# Side-chain replacements at the interface of a nanobody and a four-helix bundle

The starting design is a nanobody (VHH) that sits against a four-helix bundle protein from Sphingobacteriaceae, using its CDR2 and CDR3 loops to cover a patch of helices and adjoining loops.

Target sequence: MSRLKADENPIVLKTFSFAVNAAKYCQVLQKSKDFPLANQLFKSSTSIGANVREAQNAESKADFIHKFKIAIKEVDETEYWLALCKELHNHSELPALNEQLIEIQKIINKIISTSKKA

Starting binder sequence: QVQLVESGGGSVQAGGSLRLSCAASGSTSSIVIVGWFRQAPGKEREGVAALIVDVLSAYYANSVKGRFTVSLDNAKNTVYLQMNSLKPEDTALYYCAADGDMTGWLLDVEQYNYWGQGTQVTVSA

This is the structural model for those sequences.
């Protein structure tokens, strides 16, 4: 998609990379027959990047902050699902996914805090 | 106090490229956002690109997306604007701007307190 290649914004690239890797891990969960957890993880993990991408079209500071706040909510939810994956399956893919998510969390939190400064 | 000095302007034919530099000095650790603006004759100054410095998060006006790229050399306290596929419509005086917080929108002129003197870019058909 030309929009993905035209992103000079690192958070857009990083959240897309995470979504791809999380989706691949969801296939591992399906092979372990944990379809409910695969579905929840897939939805939350891919929603992070979707909301970050929507923020690129923001027309105001308020809209910008709102989209990133939705994205950080999805980060928090994804963290919870990955914690469940660790407790129930402890798959070898999980450390790399958690590392990616922590980096994304830090970036989004910094964007939000910078945008809220008076 | 922050001082900004732009350089790299010049004349180029349509389709060409230029790289603008914005060297920052003074209390540069206080800079949170940097913006590039331009003003064509008879027009108002408009936002072109902006960068949230700490996270390297870049934003562009629709008219330049895919053609312009902002980047940072932190060791040199210098922000760059790489301008590719230039058009006659890109002809303008280009300004670098900076601020210590984001109280408004990144591409709004009124967001920024520190400004350079500008560098001229002329794109001939």
């Amino acid at each position: 998609m030309s929009r993905l290649k035209a992103d000079e914004n690192p958070i857009v690239l990083k959240t897309f990379s995470f979504a791809v890797n999380a989706a691949k891990y969801c296939q591992v969960l399906q092979k372990s027959k944990d379809f409910p957890l695969a579905n929840q993880l897939f939805k939350s993990s891919t929603s992070i990047g979707a909301n970050v991408r929507e923020a690129q079209n923001a027309e105001s500071k308020a809209d910008f902050i709102h989209k990133f706040k939705i994205a950080i909510k999805e980060v928090d939810e994804t963290e919870y699902w990955l914690a469940l994956c660790k407790e129930l399956h402890n798959h070898s893919e999980l450390p790399a996914l958690n590392e990616q998510l922590i980096e994304i969390q830090k970036i989004i939190n910094k964007i939000i805090s910078t945008s809220k400064k008076a | 106090q922050v001082q900004l000095v732009e350089s790299g302007g010049g004349s180029v034919q349509a389709g060409g490229s230029l790289r603008l530099s914005c060297a920052a000095s003074g209390s540069t650790s206080s800079i949170v956002i940097v913006g590039w603006f331009r003003q064509a004759p008879g027009k108002e100054r408009e936002g072109v690109a902006a960068l949230i410095v700490d996270v390297l998060s870049a934003y562009y006006a629709n008219s330049v997306k895919g053609r312009f790229t902002v980047s940072l050399d932190n060791a040199k306290n210098t922000v760059y604007l790489q301008m590719n596929s230039l058009k006659p419509e890109d002809t303008a005086l280009y300004y670098c701007a900076a601020d210590g917080d984001m109280t408004g929108w990144l591409l709004d002129v009124e967001q920024y307190n520190y400004w350079g003197q500008g560098t001229q870019v002329t794109v001939s058909a």

Numbering is sequential along each chain and follows no antibody scheme. All structures and binding changes described here are computed predictions, not experimental observations.

In CDR2, binder I52 rests against target F64 and T114, binder D54 forms a salt bridge with target K110, and binder V55 lies against target I107, K110 and I111. Binder L56 meets target P10, while binder S57 and the backbone of binder A58 hydrogen-bond to target N9. Binder Y59 contacts target Q56 and F64.

In CDR3, binder M102 and T103 make backbone hydrogen bonds to target K61 and touch target S115 and A118, respectively. Binder W105 spans target A58, S60, K61 and F64. Each step below modifies the best design so far and is compared with it.

## The surfaces around target N9, K61 and F64

Step 1 introduces I52E/L56V/A58F into the binder, and the design ranks worse. It has no reliable modelled pose, so its new contacts are unknown. A carboxylate beside target F64, a shorter side chain at target P10 or a bulky ring near target N9 could each be unfavorable, but their effects cannot be separated. The starting design is retained.

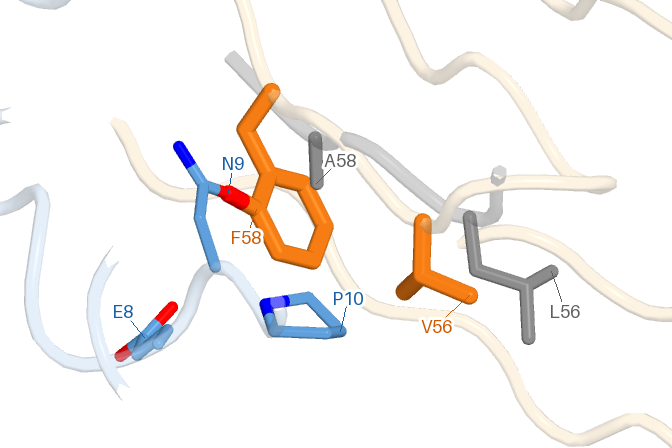
Binder replacements A58F and L56V near target E8, N9 and P10, with old side chains in gray, new ones in orange and target residues in blue. Each close-up shows one of several predicted models, with close polar atoms joined by dashes; only those that persist from model to model count as bonds in the text.

In step 2, G104H underperforms in silico and is dropped. Binder G104 only grazes target K61, and the histidine variant cannot be placed with confidence. Glycine takes little room and permits unusual backbone angles, either of which may matter between the contacts made by binder T103 and W105.

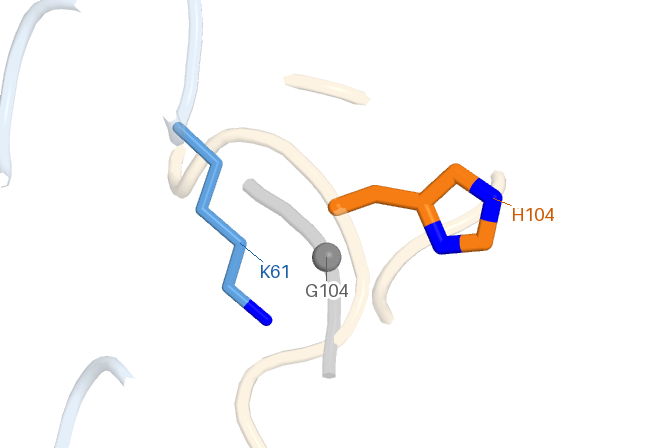
Binder replacement G104H beside target K61.

With S57F in step 3, the modelled interface improves greatly. The serine's hydrogen bond to target N9 gives way to a phenyl ring nestled among target N9, I11, Q56, F64 and F68. Binder Y59 also loses contact with target F64 and gains a hydrogen bond to the backbone of target A58. Covering the nonpolar patch of target I11, F64 and F68 probably repays the lost serine bond with much to spare. S57F is carried forward.

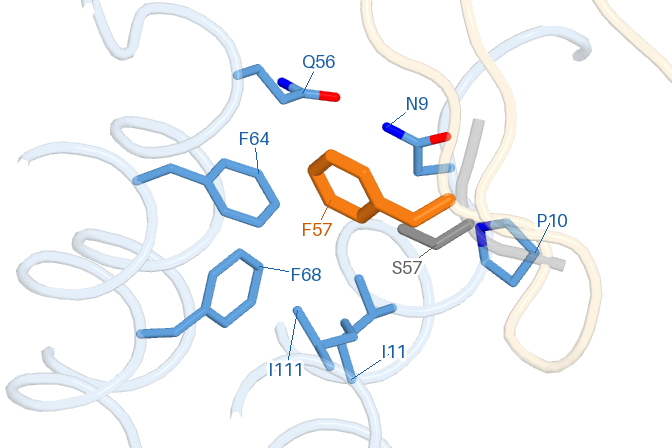
Binder replacement S57F among target N9, P10, I11, Q56, F64, F68 and I111.

Step 4, A58V, is inferior by the score and is not kept. Both binder residues make the same backbone hydrogen bond to target N9, so the contacts do not explain the decline. The branched side chain may fit the local structure less comfortably.

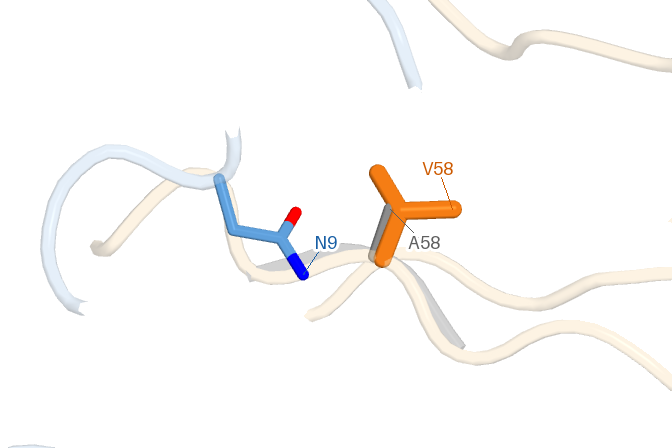
Binder replacement A58V beside target N9.

Predicted affinity decreases in step 5, which combines L56R/F57Y/D101T. Binder R56 still touches target P10, and binder Y57 keeps the ring's contacts except that with target Q56. The salt bridge that binder D101 makes with target K117 in the best design so far disappears, while binder M102 gains contact with target F64. Losing the charge pair or bringing a hydroxyl into a nonpolar patch could be responsible, although neither is tested alone. The set is discarded.

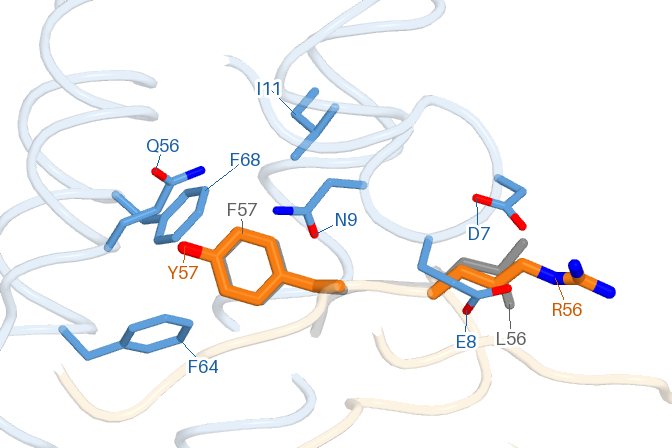
Binder replacements F57Y and L56R with target D7, E8, N9, I11, Q56, F64 and F68.

## The target's K110 helix and Q56 region

In step 6, V55K makes the modelled interface deteriorate sharply. Binder V55 lies against target I107, K110 and I111, whereas the lysine variant has no dependable pose. A positive charge plausibly suits neither the isoleucines nor the neighboring target lysine. Valine stays.

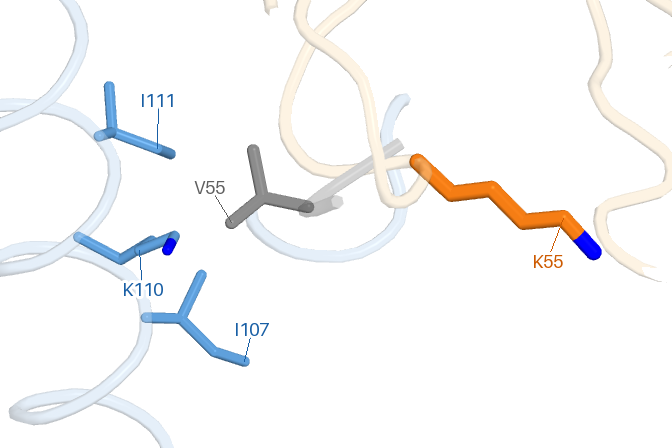
Binder replacement V55K with target I107, K110 and I111.

Step 7 makes the replacement D54E, which outperforms the best design so far in silico. Both acids lean against target K110 and form a salt bridge with it, so no new contact accounts for the gain. Glutamate's extra methylene may let the charges meet with less strain. D54E is carried forward alongside S57F.

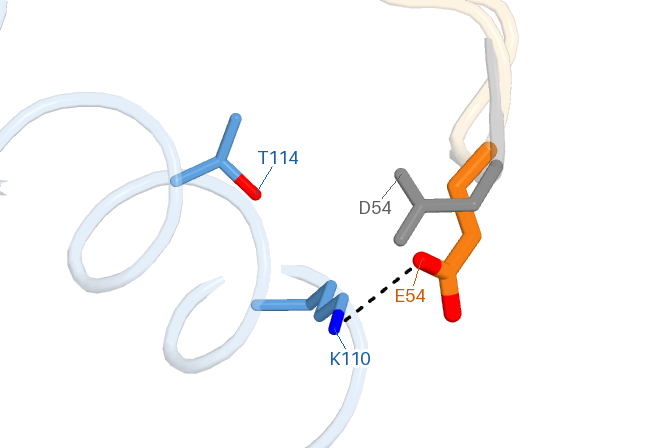
Binder replacement D54E near target K110 and T114.

Y59D, in step 8, ranks far worse and is rejected. Binder Y59 rests on target Q56 and hydrogen-bonds to the backbone of target A58, but no trustworthy complex emerges with aspartate. The acid is probably too short to reproduce this arrangement, and it puts a charge where the ring offers a broad packing surface.

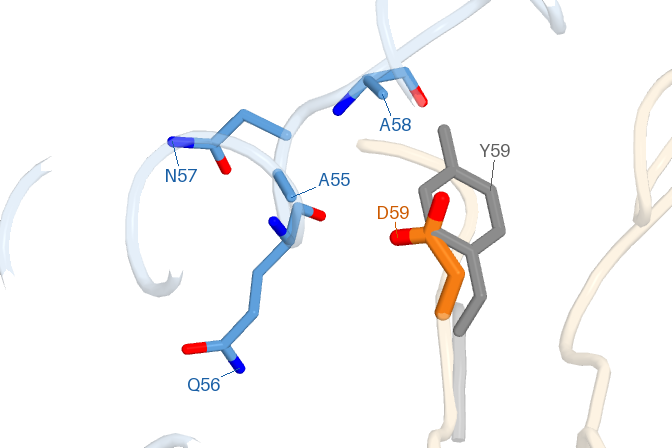
Binder replacement Y59D beside target A55, Q56, N57 and A58.

## Contacts across CDR2 and CDR3

Step 9, I52M, leaves predicted affinity essentially unchanged. In the best design so far, binder I52 contacts only target F64, while the longer, flexible methionine also reaches target I111 and T114. The wider reach brings no evident advantage here, and isoleucine is retained.

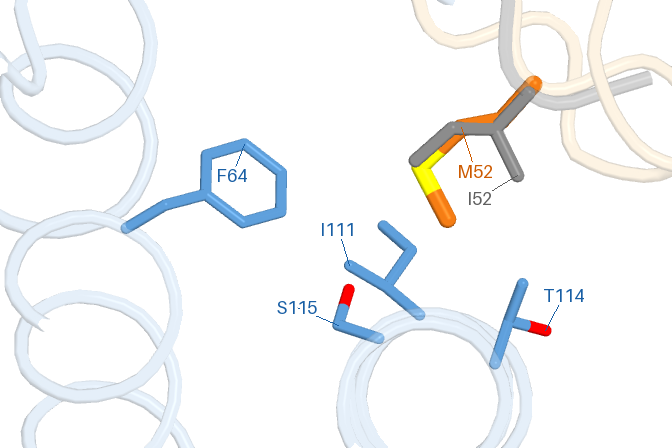
Binder replacement I52M with target F64, I111, T114 and S115.

In step 10, M102F ranks about level with the best design so far and is not adopted. The backbone hydrogen bond to target K61 and the contact with target S115 persist, and the ring adds packing against target K61 and T114. The site appears to accept either large nonpolar side chain.

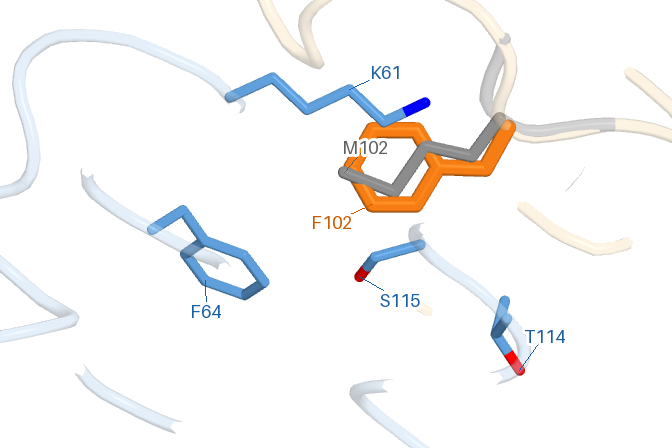
Binder replacement M102F with target K61, F64, T114 and S115.

The combination A58L/D101N/G104A in step 11 underperforms in silico and is set aside. Binder L58 keeps the backbone hydrogen bond to target N9 and now packs against it too. Binder D101, by now only marginally in touch with target K117, becomes an asparagine with no persistent contact. Binder A104 skims target K61 as glycine does, and binder W105 gains target A58 and E59. These contacts leave the decline unexplained, although altered loop preferences might contribute.

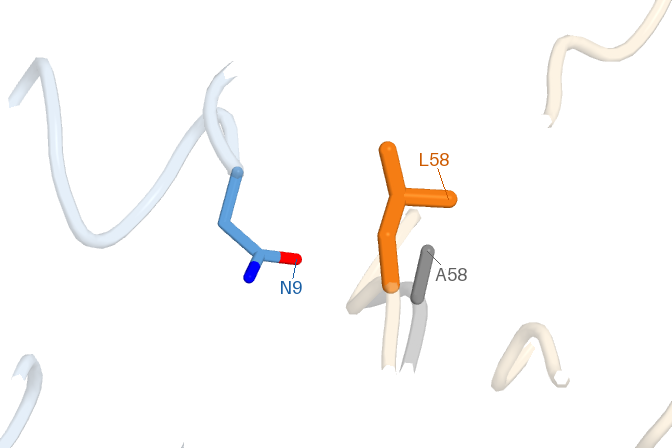
Binder replacement A58L beside target N9.

Step 12 introduces V55L/T103D/W105D, and predicted affinity decreases steeply. The variant cannot be positioned reliably and is discarded. Removing the tryptophan that covers target S60, K61 and F64 is a plausible cause. However, the altered shape facing target I107 and I111, or the new charge near target A118, may also matter.

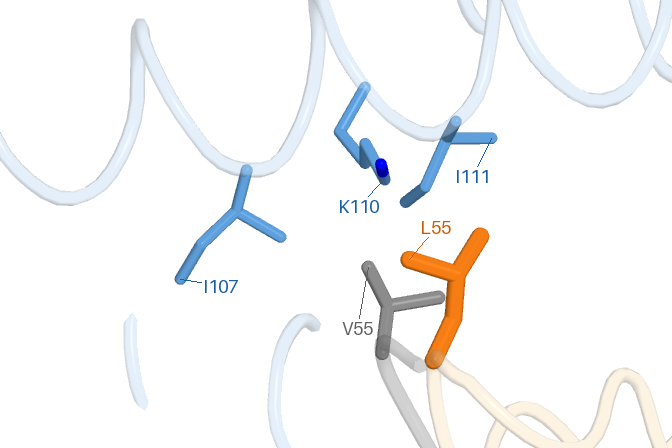
Binder replacement V55L with target I107, K110 and I111.

T103K, in step 13, is about equivalent by the score, so threonine remains. Lysine preserves the backbone hydrogen bond to target K61 and the contact with target A118, while binder W105 picks up target A58. The tolerance suggests that this binder position works largely through its main chain.

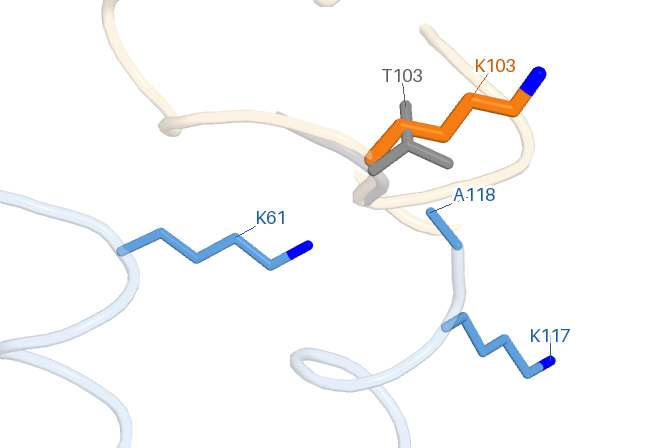
Binder replacement T103K near target K61, K117 and A118.

With L56M/A58D/Y59W in step 14, the modelled interface deteriorates markedly. Binder M56 still meets target P10, and binder D58 hydrogen-bonds to target N9 and Q56 in place of alanine's backbone bond. Binder W59 lies against target Q56 and A58 and bonds to their backbones. Binder F57 also gains target A55, and binder W105 gains target A58 and E59. The added contacts do not explain the result, which may reflect the cost of stripping water from aspartate or of fitting the larger ring. None of these replacements is kept.

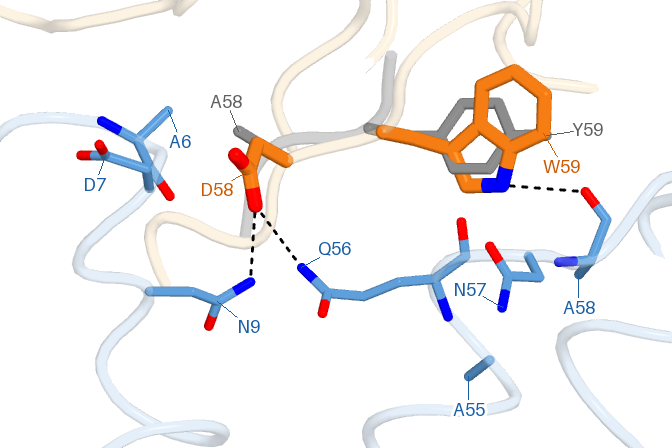
Binder replacements Y59W and A58D with target A6, D7, N9, A55, Q56, N57 and A58.

Step 15 combines I52M/M102F/L106F, and the design is superior by the score. Binder M52 extends from target F64 to I111 and T114. Binder F102 keeps methionine's interactions and adds packing against target K61. Binder L106 has no lasting target contact, whereas F106 reaches target F64. Elsewhere, binder W105 gains target A58 and E59, and the binder's framework residue K65 loses a hydrogen bond to the backbone of target Q56.

Because I52M and M102F are each neutral alone, the new ring against target F64 is a reasonable explanation. L106F is never tested alone, however, and the gain may depend on the side chains fitting together. All three replacements are kept.

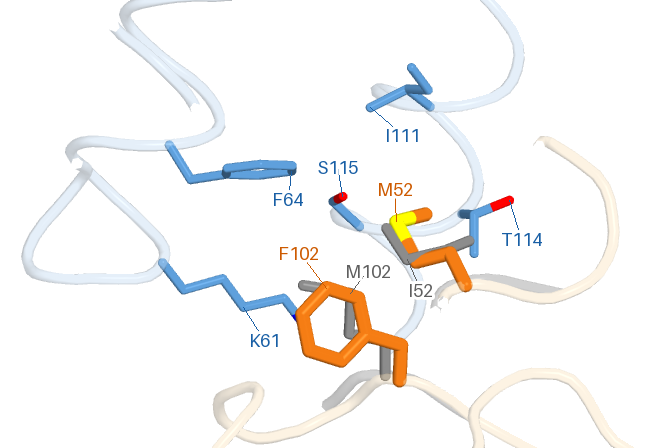
Binder replacements M102F and I52M with target K61, F64, I111, T114 and S115.

## The interface as a whole

The best design overall has this sequence: QVQLVESGGGSVQAGGSLRLSCAASGSTSSIVIVGWFRQAPGKEREGVAALMVEVLFAYYANSVKGRFTVSLDNAKNTVYLQMNSLKPEDTALYYCAADGDFTGWFLDVEQYNYWGQGTQVTVSA

It carries I52M/D54E/S57F/M102F/L106F, ranks far better than the starting design and has a confidently predicted interface. Beyond the loops, binder K65 hydrogen-bonds to target N57, and binder T69 touches target D7.

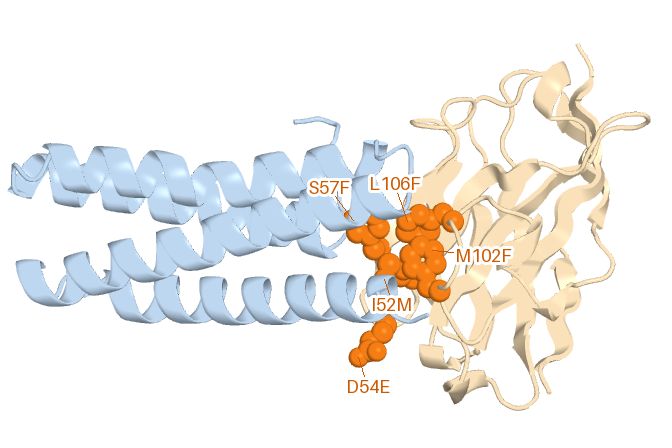
The whole final complex, with the target in pale blue, the binder in pale orange and side chains that differ from the start as orange spheres.

The predictions favor nonpolar coverage of target F64 and its neighbors. The clearest preference is for phenylalanine at binder position 57, facing target I11, F64 and F68. Binder W105 covers the adjoining surface, and binder M52, F102 and F106 are favored as a set. Along the target's K110 helix, the preferred binder residues are a compact, nonpolar valine at 55 and an acid at 54, with glutamate ahead of aspartate. Tyrosine at binder position 59 supplies both packing and a hydrogen bond, while binder positions 58, 102 and 103 hold target N9 and K61 through backbone hydrogen bonds.

The predictions argue strongly against lysine at binder position 55 and aspartate at 59. They also favor keeping binder A58 and G104 small, since every variant that enlarges either ranks worse, although only A58V and G104H are isolated. Acids at binder positions 52 and 105 are suspect on the weaker evidence of combined replacements. Extra contacts alone do not ensure higher predicted affinity, and added bulk is most clearly rewarded where it meets the target's nonpolar patch.